# Designing a minibinder against a flavin reductase family protein

Our target was a flavin reductase family protein from Streptomycetaceae, or possibly one domain of it.

Here is its sequence: MNHDLRTVMRHFATGVCVVSTYTDGAEGRRHDAITVNSLTSVSLDPAIITLCFRHDSRFLADLRTAGVWGVSILDRESEGHARAFAKDPESRQASMASAAHSFGDATGVLLLEAAGWMEVAYRDELVIGDHVMVIGEVVRLGAADSTAPLIFLQGGFHTLELTRS

We started from this helical minibinder of 84 residues: GDEAIRRFVERRDEPWTEIFRRARRLPDPAERRRVARTLAETKAVFVRMYFRRAARAGADPALVRRYQRRLLRLIERLFEEALR

This is the structural model for those sequences.
Amino acid sequence: MNHDLRTVMRHFATGVCVVSTYTDGAEGRRHDAITVNSLTSVSLDPAIITLCFRHDSRFLADLRTAGVWGVSILDRESEGHARAFAKDPESRQASMASAAHSFGDATGVLLLEAAGWMEVAYRDELVIGDHVMVIGEVVRLGAADSTAPLIFLQGGFHTLELTRS
Amino acid sequence: GDEAIRRFVERRDEPWTEIFRRARRLPDPAERRRVARTLAETKAVFVRMYFRRAARAGADPALVRRYQRRLLRLIERLFEEALR
């Protein structure tokens, strides 16, 4: 049986997050948000994370221009958001209008109700094959007290029951 | 090209000013300094990377130096204002 990287990586469970940024134009600020699962914690001091995008991603182009972005780490109650922000740009914009959200105090980035959230400043990037790894420094963060995570595994979304203590 | 670079530079002032003003309004003074410093440092790194790439793509060296200096000075001014 033949395997490629995509089929093997289906066995590697990840969390799920929504990443957001904005552009400013004559008609004001326009937010965009997309679902990703490539979030990696790299350094604690300074606080550094990475995300990967295709090299031709429009979201990446907007993120570079804004220089800031938000991360909302989804819990099990937010599978709907995970699906909504994985769609095409028009669908994402419609979903964004109806999703409960706030704006980060330091950067103004859109943040969804989530298990954890970060406001991140663009620091650097590395071109790796057909993707770009964006390196960001966290400027503000927070978390809910306790939530069950949303999991991506085998090409689908799953939930876990947390046992307290 | 050179026109894309000029447009990029011209579009930095307002959004960068707003971000540093948001940092200025954070209630904890130690957090304000840390956030403002992080924003300034990361934007300076971005500016240097942007213009290094522009130079490798053949942009006029004098224009690259002038605009890079302009944006680095903007960042310094916004940082100082955020701490006032």
């Amino acid at each position: 049986m033949n395997h490629d990287l995509r089929t093997v990586m289906r066995h590697f469970a990840t969390g799920v997050c929504v990443v957001s940024t904005y552009t400013d134009g004559a008609e004001g600020r326009r937010h965009d948000a997309i679902t990703v699962n490539s979030l990696t914690s790299v350094s604690l001091d300074p606080a550094i994370i990475t995300l990967c995008f295709r090299h031709d991603s429009r979201f990446l182009a907007d993120l570079r221009t804004a220089g800031v972005w938000g991360v909302s780490i989804l819990d099990r109650e937010s599978e709907g958001h995970a699906r909504a922000f994985a769609k095409d740009p028009e669908s994402r914009q419609a979903s964004m209008a109806s999703a409960a959200h706030s704006f980060g105090d330091a950067t103004g980035v859109l943040l969804l109700e989530a298990a954890g959230w970060m406001e991140v400043a663009y620091r650097d990037e590395l071109v790796i094959g057909d993707h770009v790894m964006v390196i960001g420094e966290v400027v503000r963060l927070g978390a809910a007290d306790s939530t069950a995570p949303l999991i991506f595994l085998q090409g689908g979304f799953h939930t876990l029951e947390l046992t307290r203590s | 090209g050179d026109e894309a670079i000029r447009r990029f530079v011209e579009r930095r002032d307002e959004p960068w000013t707003e971000i540093f003003r948001r940092a200025r309004r954070l209630p904890d003074p130690a957090e304000r300094r840390r956030v403002a410093r992080t924003l300034a440092e990361t934007k300076a790194v971005f500016v240097r990377m942007y213009f290094r790439r522009a130079a490798r793509a053949g942009a006029d060296p004098a224009l690259v130096r002038r605009y890079q200096r302009r944006l680095l000075r903007l960042i310094e001014r916004l940082f100082e204002e955020a701490l006032r």

The site was built mostly from target strands, including A121 to E125 and E137 to R140, along with a helical stretch at R64 to A66 and a loop at D105 to T107. A script chose the edits, and each variant was made from the best design so far and compared with it. Every verdict on binding, like every structure, came from prediction rather than measurement.

## The binder's first two helices

We began with E to T at position 31, in the binder's second helix. Our model estimated that this diminished binding. Neither the start nor the variant could be placed reliably on the target, so I had no contacts to explain it, and we kept the start.

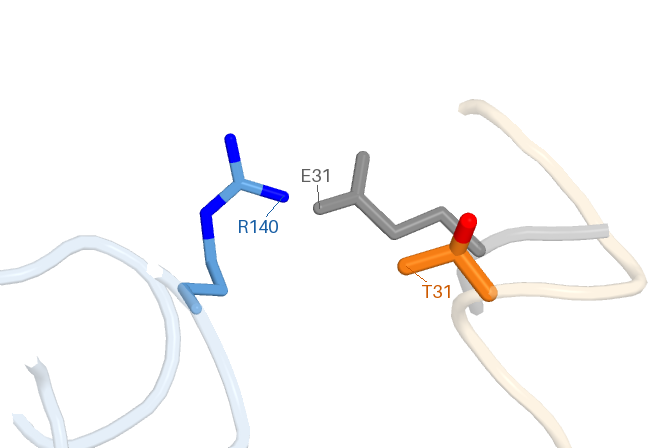
E to T at position 31 with target R140, showing the old side chain in gray, the new one in orange and the target in blue. In every panel, a dashed line is a polar contact in that particular model; the discussion ignores those that don't recur across predictions.

Next came two edits in the first helix, R to S at position 11 and I to L at position 19. If I had to sum up the prediction in a word, it'd be better. The binder now had a defined pose, with L19 resting against target V68 and T107, while S11 made no lasting contact. Leucine's shape may have suited that small, largely nonpolar patch, but neither edit was tried alone. Both were carried forward.

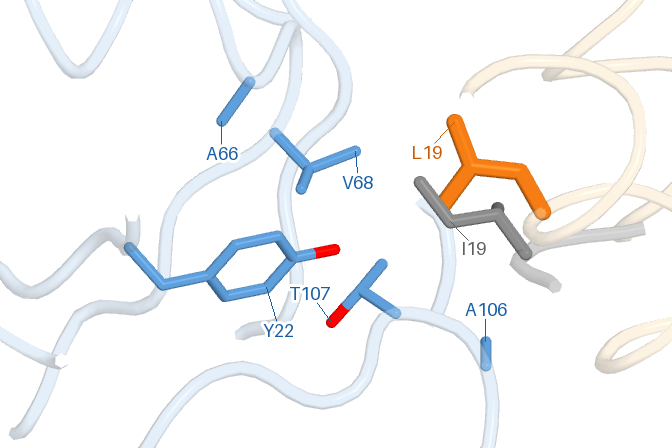
I to L at position 19, with target Y22, A66, V68, A106 and T107.

With E to R at position 14 applied, predicted binding was about the same. Neither side chain at this first-helix position engaged the target steadily, which may be why reversing the charge mattered so little. Elsewhere, binder R53 lost a hydrogen bond to the backbone of target E125. The edit was not kept.

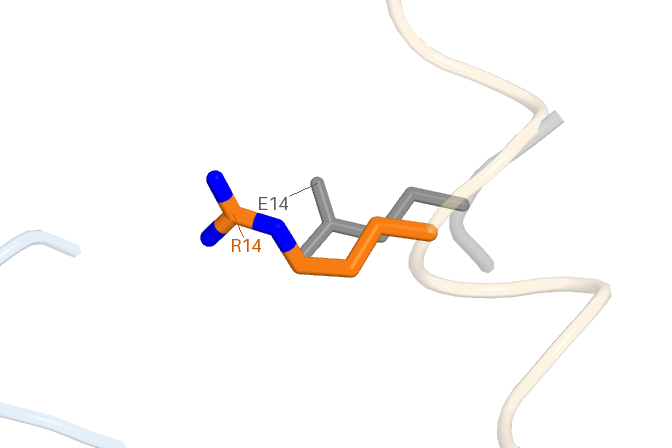
E to R at position 14, with no target residue near enough to draw.

## The second helix along the target's strands

We swapped in E to V at position 31 and R to N at position 53, and ended up with a far weaker predicted binder. Binder E31 had formed a salt bridge with target R140. Binder R53 had formed another with target D124, besides its bond to the E125 backbone. With both charges gone, the model could no longer settle on a pose. I suspect these pairs anchored the helix at opposite ends, though the variant couldn't separate them.

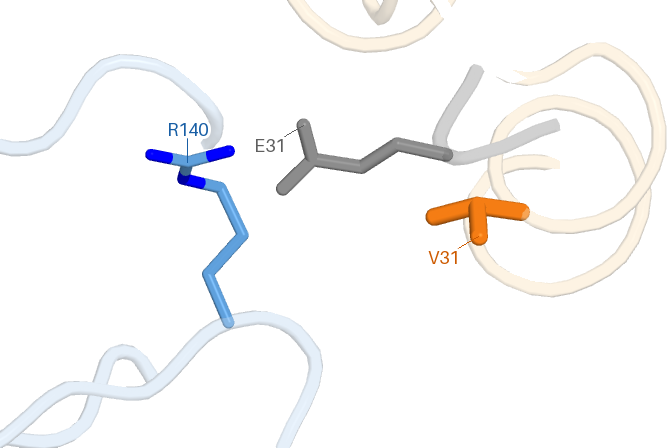
E to V at position 31, with target R140.

Then came F to R at position 46, which I flagged from the prediction as probably tighter than the best design so far. The phenylalanine had leaned on target Y122. Arginine kept that contact and added a hydrogen bond to the backbone of target R64, although binder T38 came away from target V139. A long side chain with a polar tip can both pack and donate hydrogen bonds, which plausibly helped. We kept R46.

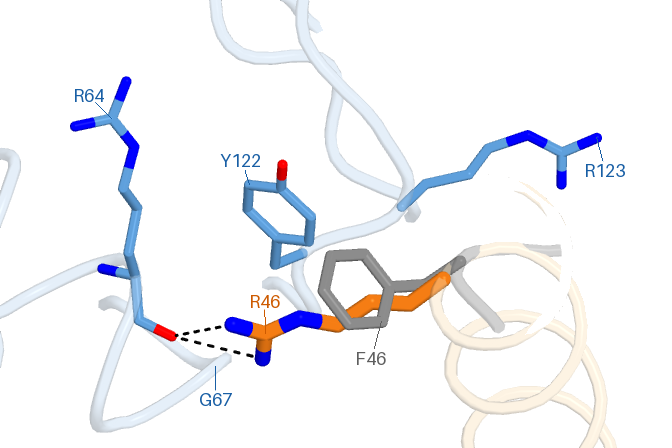
F to R at position 46, with target R64, G67, Y122 and R123.

For E to Q at position 31 with K to N at position 43, our model estimated greatly diminished binding. Binder E31 had been paired with target R140, while K43 had only grazed target G67, A121 and Y122. Afterward there was no reliable pose. Glutamine has roughly glutamate's shape without its charge, so the missing salt bridge was my suspect, but shortening the lysine may also have hurt.

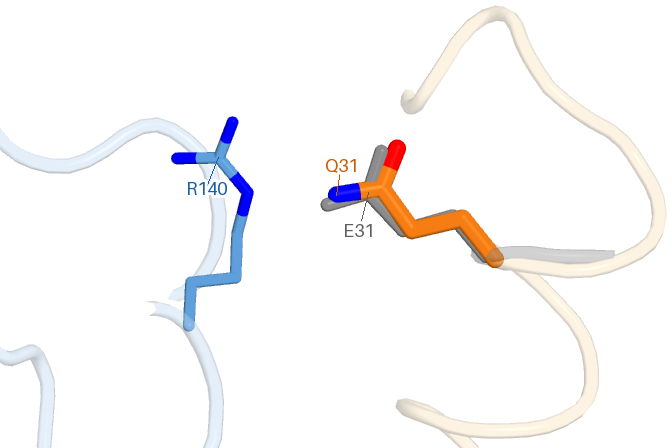
E to Q at position 31, laid onto the earlier design's pose, with target R140.

## The patch at target V68 and the strand around D124

Back in the first helix, we had R to Y at position 12 and L to W at position 19. In a word, the prediction was worse. Position 12 lost its light touch on target T65. W19 kept the contacts with target V68 and T107, reached A66 and G67, and hydrogen-bonded to Y22. But binder T42 shifted from target R123 and E137 to Y122, and binder R22 replaced L26 against target D105. Perhaps the bulky ring gained its contacts by displacing the rest of the binder.

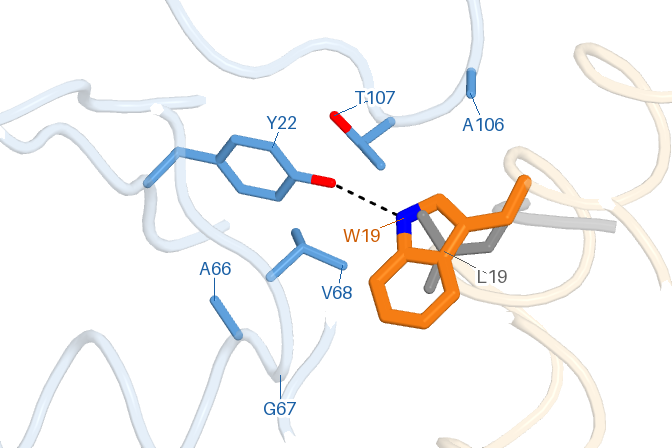
L to W at position 19, with target Y22, A66, G67, V68, A106 and T107.

With E to R at position 14 and M to N at position 49 applied, predicted binding was enhanced. R14 again found no steady partner. In the second helix, M49 had merely brushed target D124, whereas N49 sat against it and made a hydrogen bond. Binder V35 also picked up target A106. An amide is a natural donor to a carboxylate, and R14 alone had been neutral in an earlier design, so I inferred that N49 probably mattered more. Both edits went forward.

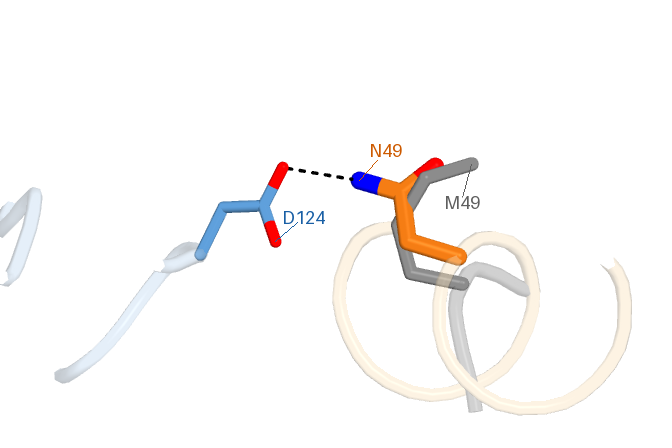
M to N at position 49, with target D124.

Swapping in F to W at position 8 and T to L at position 42 left a much weaker binder in the model. Position 8, in the first helix, had no stable contact either way. L42 touched the same target residues as the threonine, A121, R123 and E137, but binder V35 and N49 lost their packing. Leucine may have been too bulky or greasy beside two charged side chains, though this pair alone couldn't establish that.

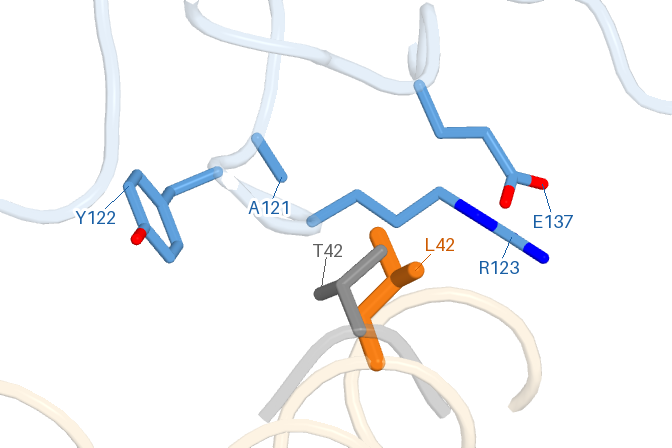
T to L at position 42, with target A121, Y122, R123 and E137.

I flagged K to S at position 43 with N to Y at position 49 as probably looser, going by the prediction. Serine lost the lysine's glancing contacts. Tyrosine still lay against target D124 but made no hydrogen bond to it, suggesting that touching this aspartate was less useful than bonding to it.

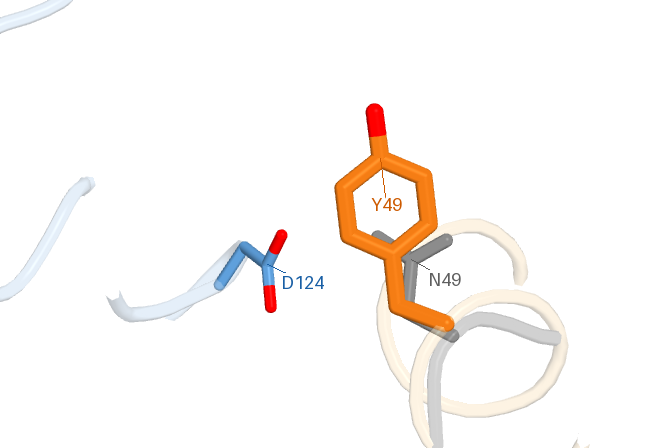
N to Y at position 49, with target D124.

Our model estimated that P to T at position 15, in the first helix, diminished binding. Proline had skimmed target T65, and threonine settled against A66 instead, while binder N49 lost its packing on target D124. Replacing a rigid proline may have changed how the helices sat, but the contacts gave no clear explanation.

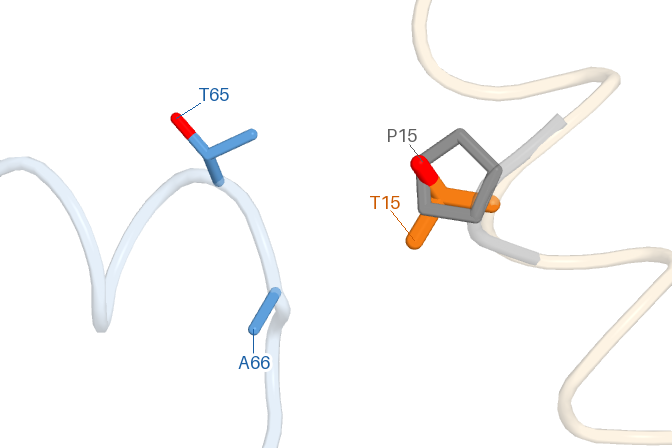
P to T at position 15, with target T65 and A66.

Then T to L at position 42 came up alone. My summary of that prediction would be far worse. Leucine kept target A121 and R123 but lost E137. Binder V35 and V45 lost packing, and N49 lost its hydrogen bond to target D124. New contacts from binder L26 and T38 evidently didn't compensate. So this edit was enough for a large predicted loss, perhaps because a bigger side chain midway along the helix unseated its neighbors.

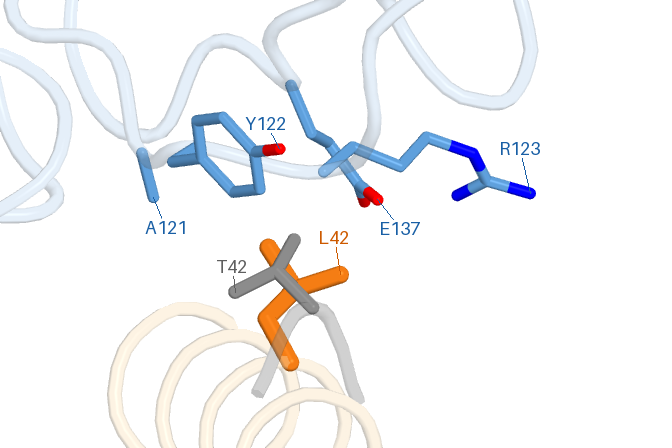
T to L at position 42, with target A121, Y122, R123 and E137.

## The middle of the second helix

With R to Y at position 46 and N to D at position 49 applied, expected binding was sharply reduced. Tyrosine stayed on target Y122 but lacked the bond to the R64 backbone. D49 put a negative charge beside target D124, and binder R53 lost its salt bridge there, although T38 regained target V139. Repulsion between the acids seemed a likely contributor.

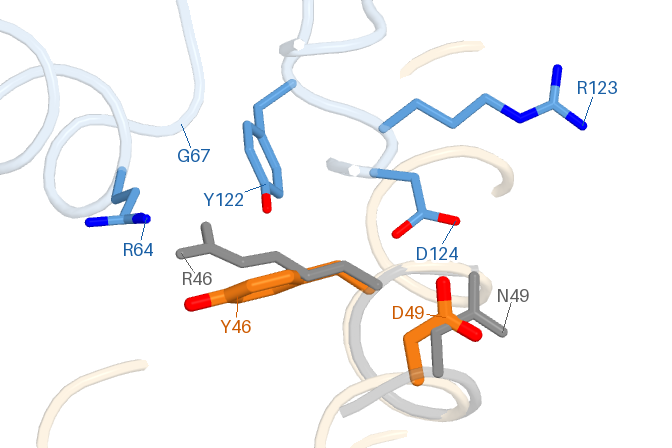
R to Y at position 46 and N to D at position 49, with target R64, G67, Y122, R123 and D124.

We swapped in R to K at position 46 and N to E at position 49, and the modelled binder ended up far weaker. Lysine preserved both of arginine's contacts, while E49 brought its acid close to target D124, and binder V35, T42 and V45 each lost some packing. That strengthened my suspicion of a negative charge at position 49.

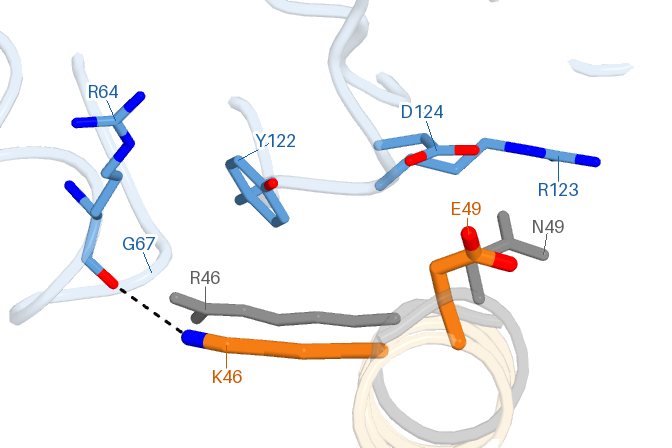
R to K at position 46 and N to E at position 49, with target R64, G67, Y122, R123 and D124.

Next were L to V at position 39 and R to A at position 46, flagged by the model as probably tighter than the best design so far. Position 39 traded a faint contact with target A121 for one with V139. A46 gave up the bond to target R64 but nestled against Y122 and R123. New hydrogen bonds joined binder T42 to target E137, N49 to the R123 backbone, and R53 to Y122, while binder R22 and V35 each lost a contact. The smaller side chains may have let the helix sit more snugly. Both were kept, so the bond to R64 had been dispensable.

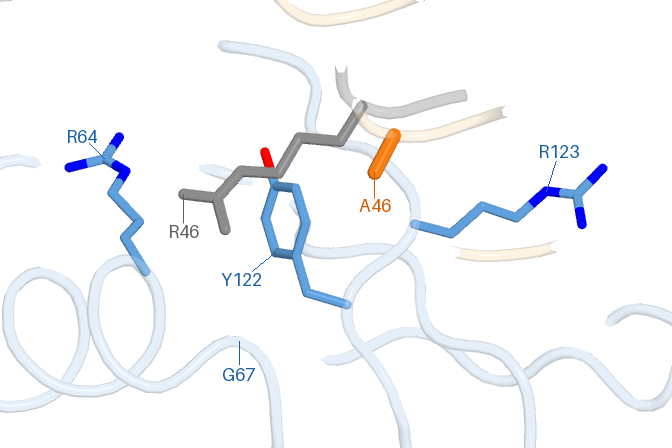
R to A at position 46, with target R64, G67, Y122 and R123.

Our model estimated that T to Y at position 38 with K to R at position 43 greatly diminished binding. T38 had fitted against target E137 and V139, whereas tyrosine hardly reached V139. K43, by now bonded to the backbone of target G67, gave way to an arginine bonded to that of Y122. Binder R22 moved from target D105 to G108, and T42 lost target R123. The larger residues may have pushed the interface out of alignment.

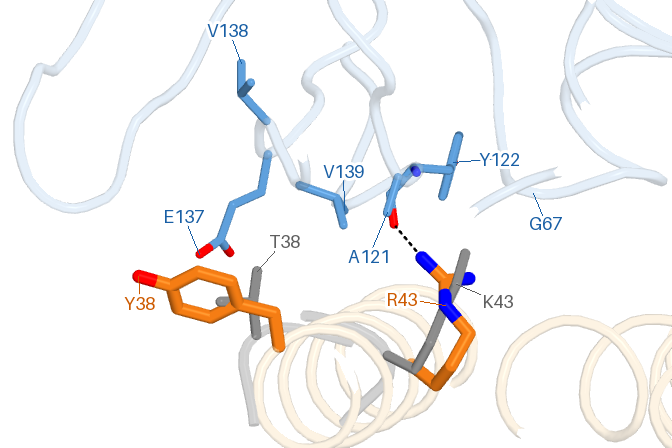
K to R at position 43 and T to Y at position 38, with target G67, A121, Y122, E137, V138 and V139.

If I had to sum up E to T at position 31 with T to L at position 42, the prediction would be much worse. E31 had held its salt bridge to target R140, and T42 its packing and hydrogen bond to target E137. The variant had no dependable pose, and each edit had already lowered predicted binding alone.

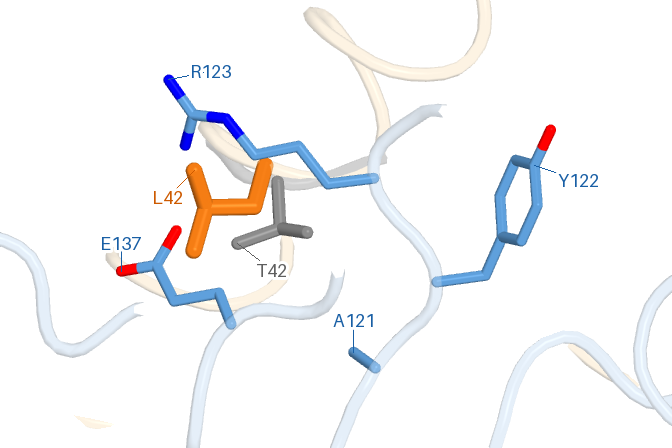
T to L at position 42, laid onto the earlier design's pose, with target A121, Y122, R123 and E137.

## The whole interface

The best design overall carried S11, R14, L19, V39, A46 and N49. It was predicted to bind far better than the start, with a confidently modelled interface.

Here is its sequence: GDEAIRRFVESRDRPWTELFRRARRLPDPAERRRVARTVAETKAVAVRNYFRRAARAGADPALVRRYQRRLLRLIERLFEEALR

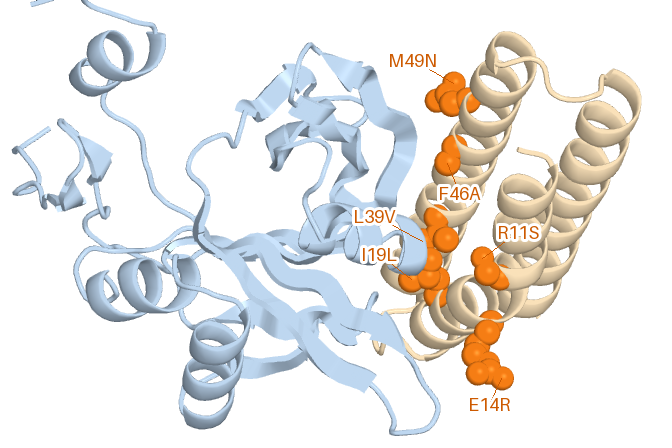
The final complex, with the target in pale blue, the binder in pale orange and side chains that differ from the start as orange spheres.

So what did this target want? The predictions favored a helix held by complementary charges, binder E31 facing target R140 and binder R53 facing target D124. Between them, they favored compact residues: threonines at 38 and 42 beside target E137, and V39 together with A46. They also favored a neutral hydrogen-bond donor, N49, at target D124, and a medium-sized hydrophobic residue, L19, on target V68 and T107. Binder R22 and K43 added bonds to the target's backbone.

They disfavored losing the acid at 31 and placing leucine at 42. On the less certain evidence of paired edits, they also argued against an acid at 49 and large aromatic rings at 19, 38 or 49.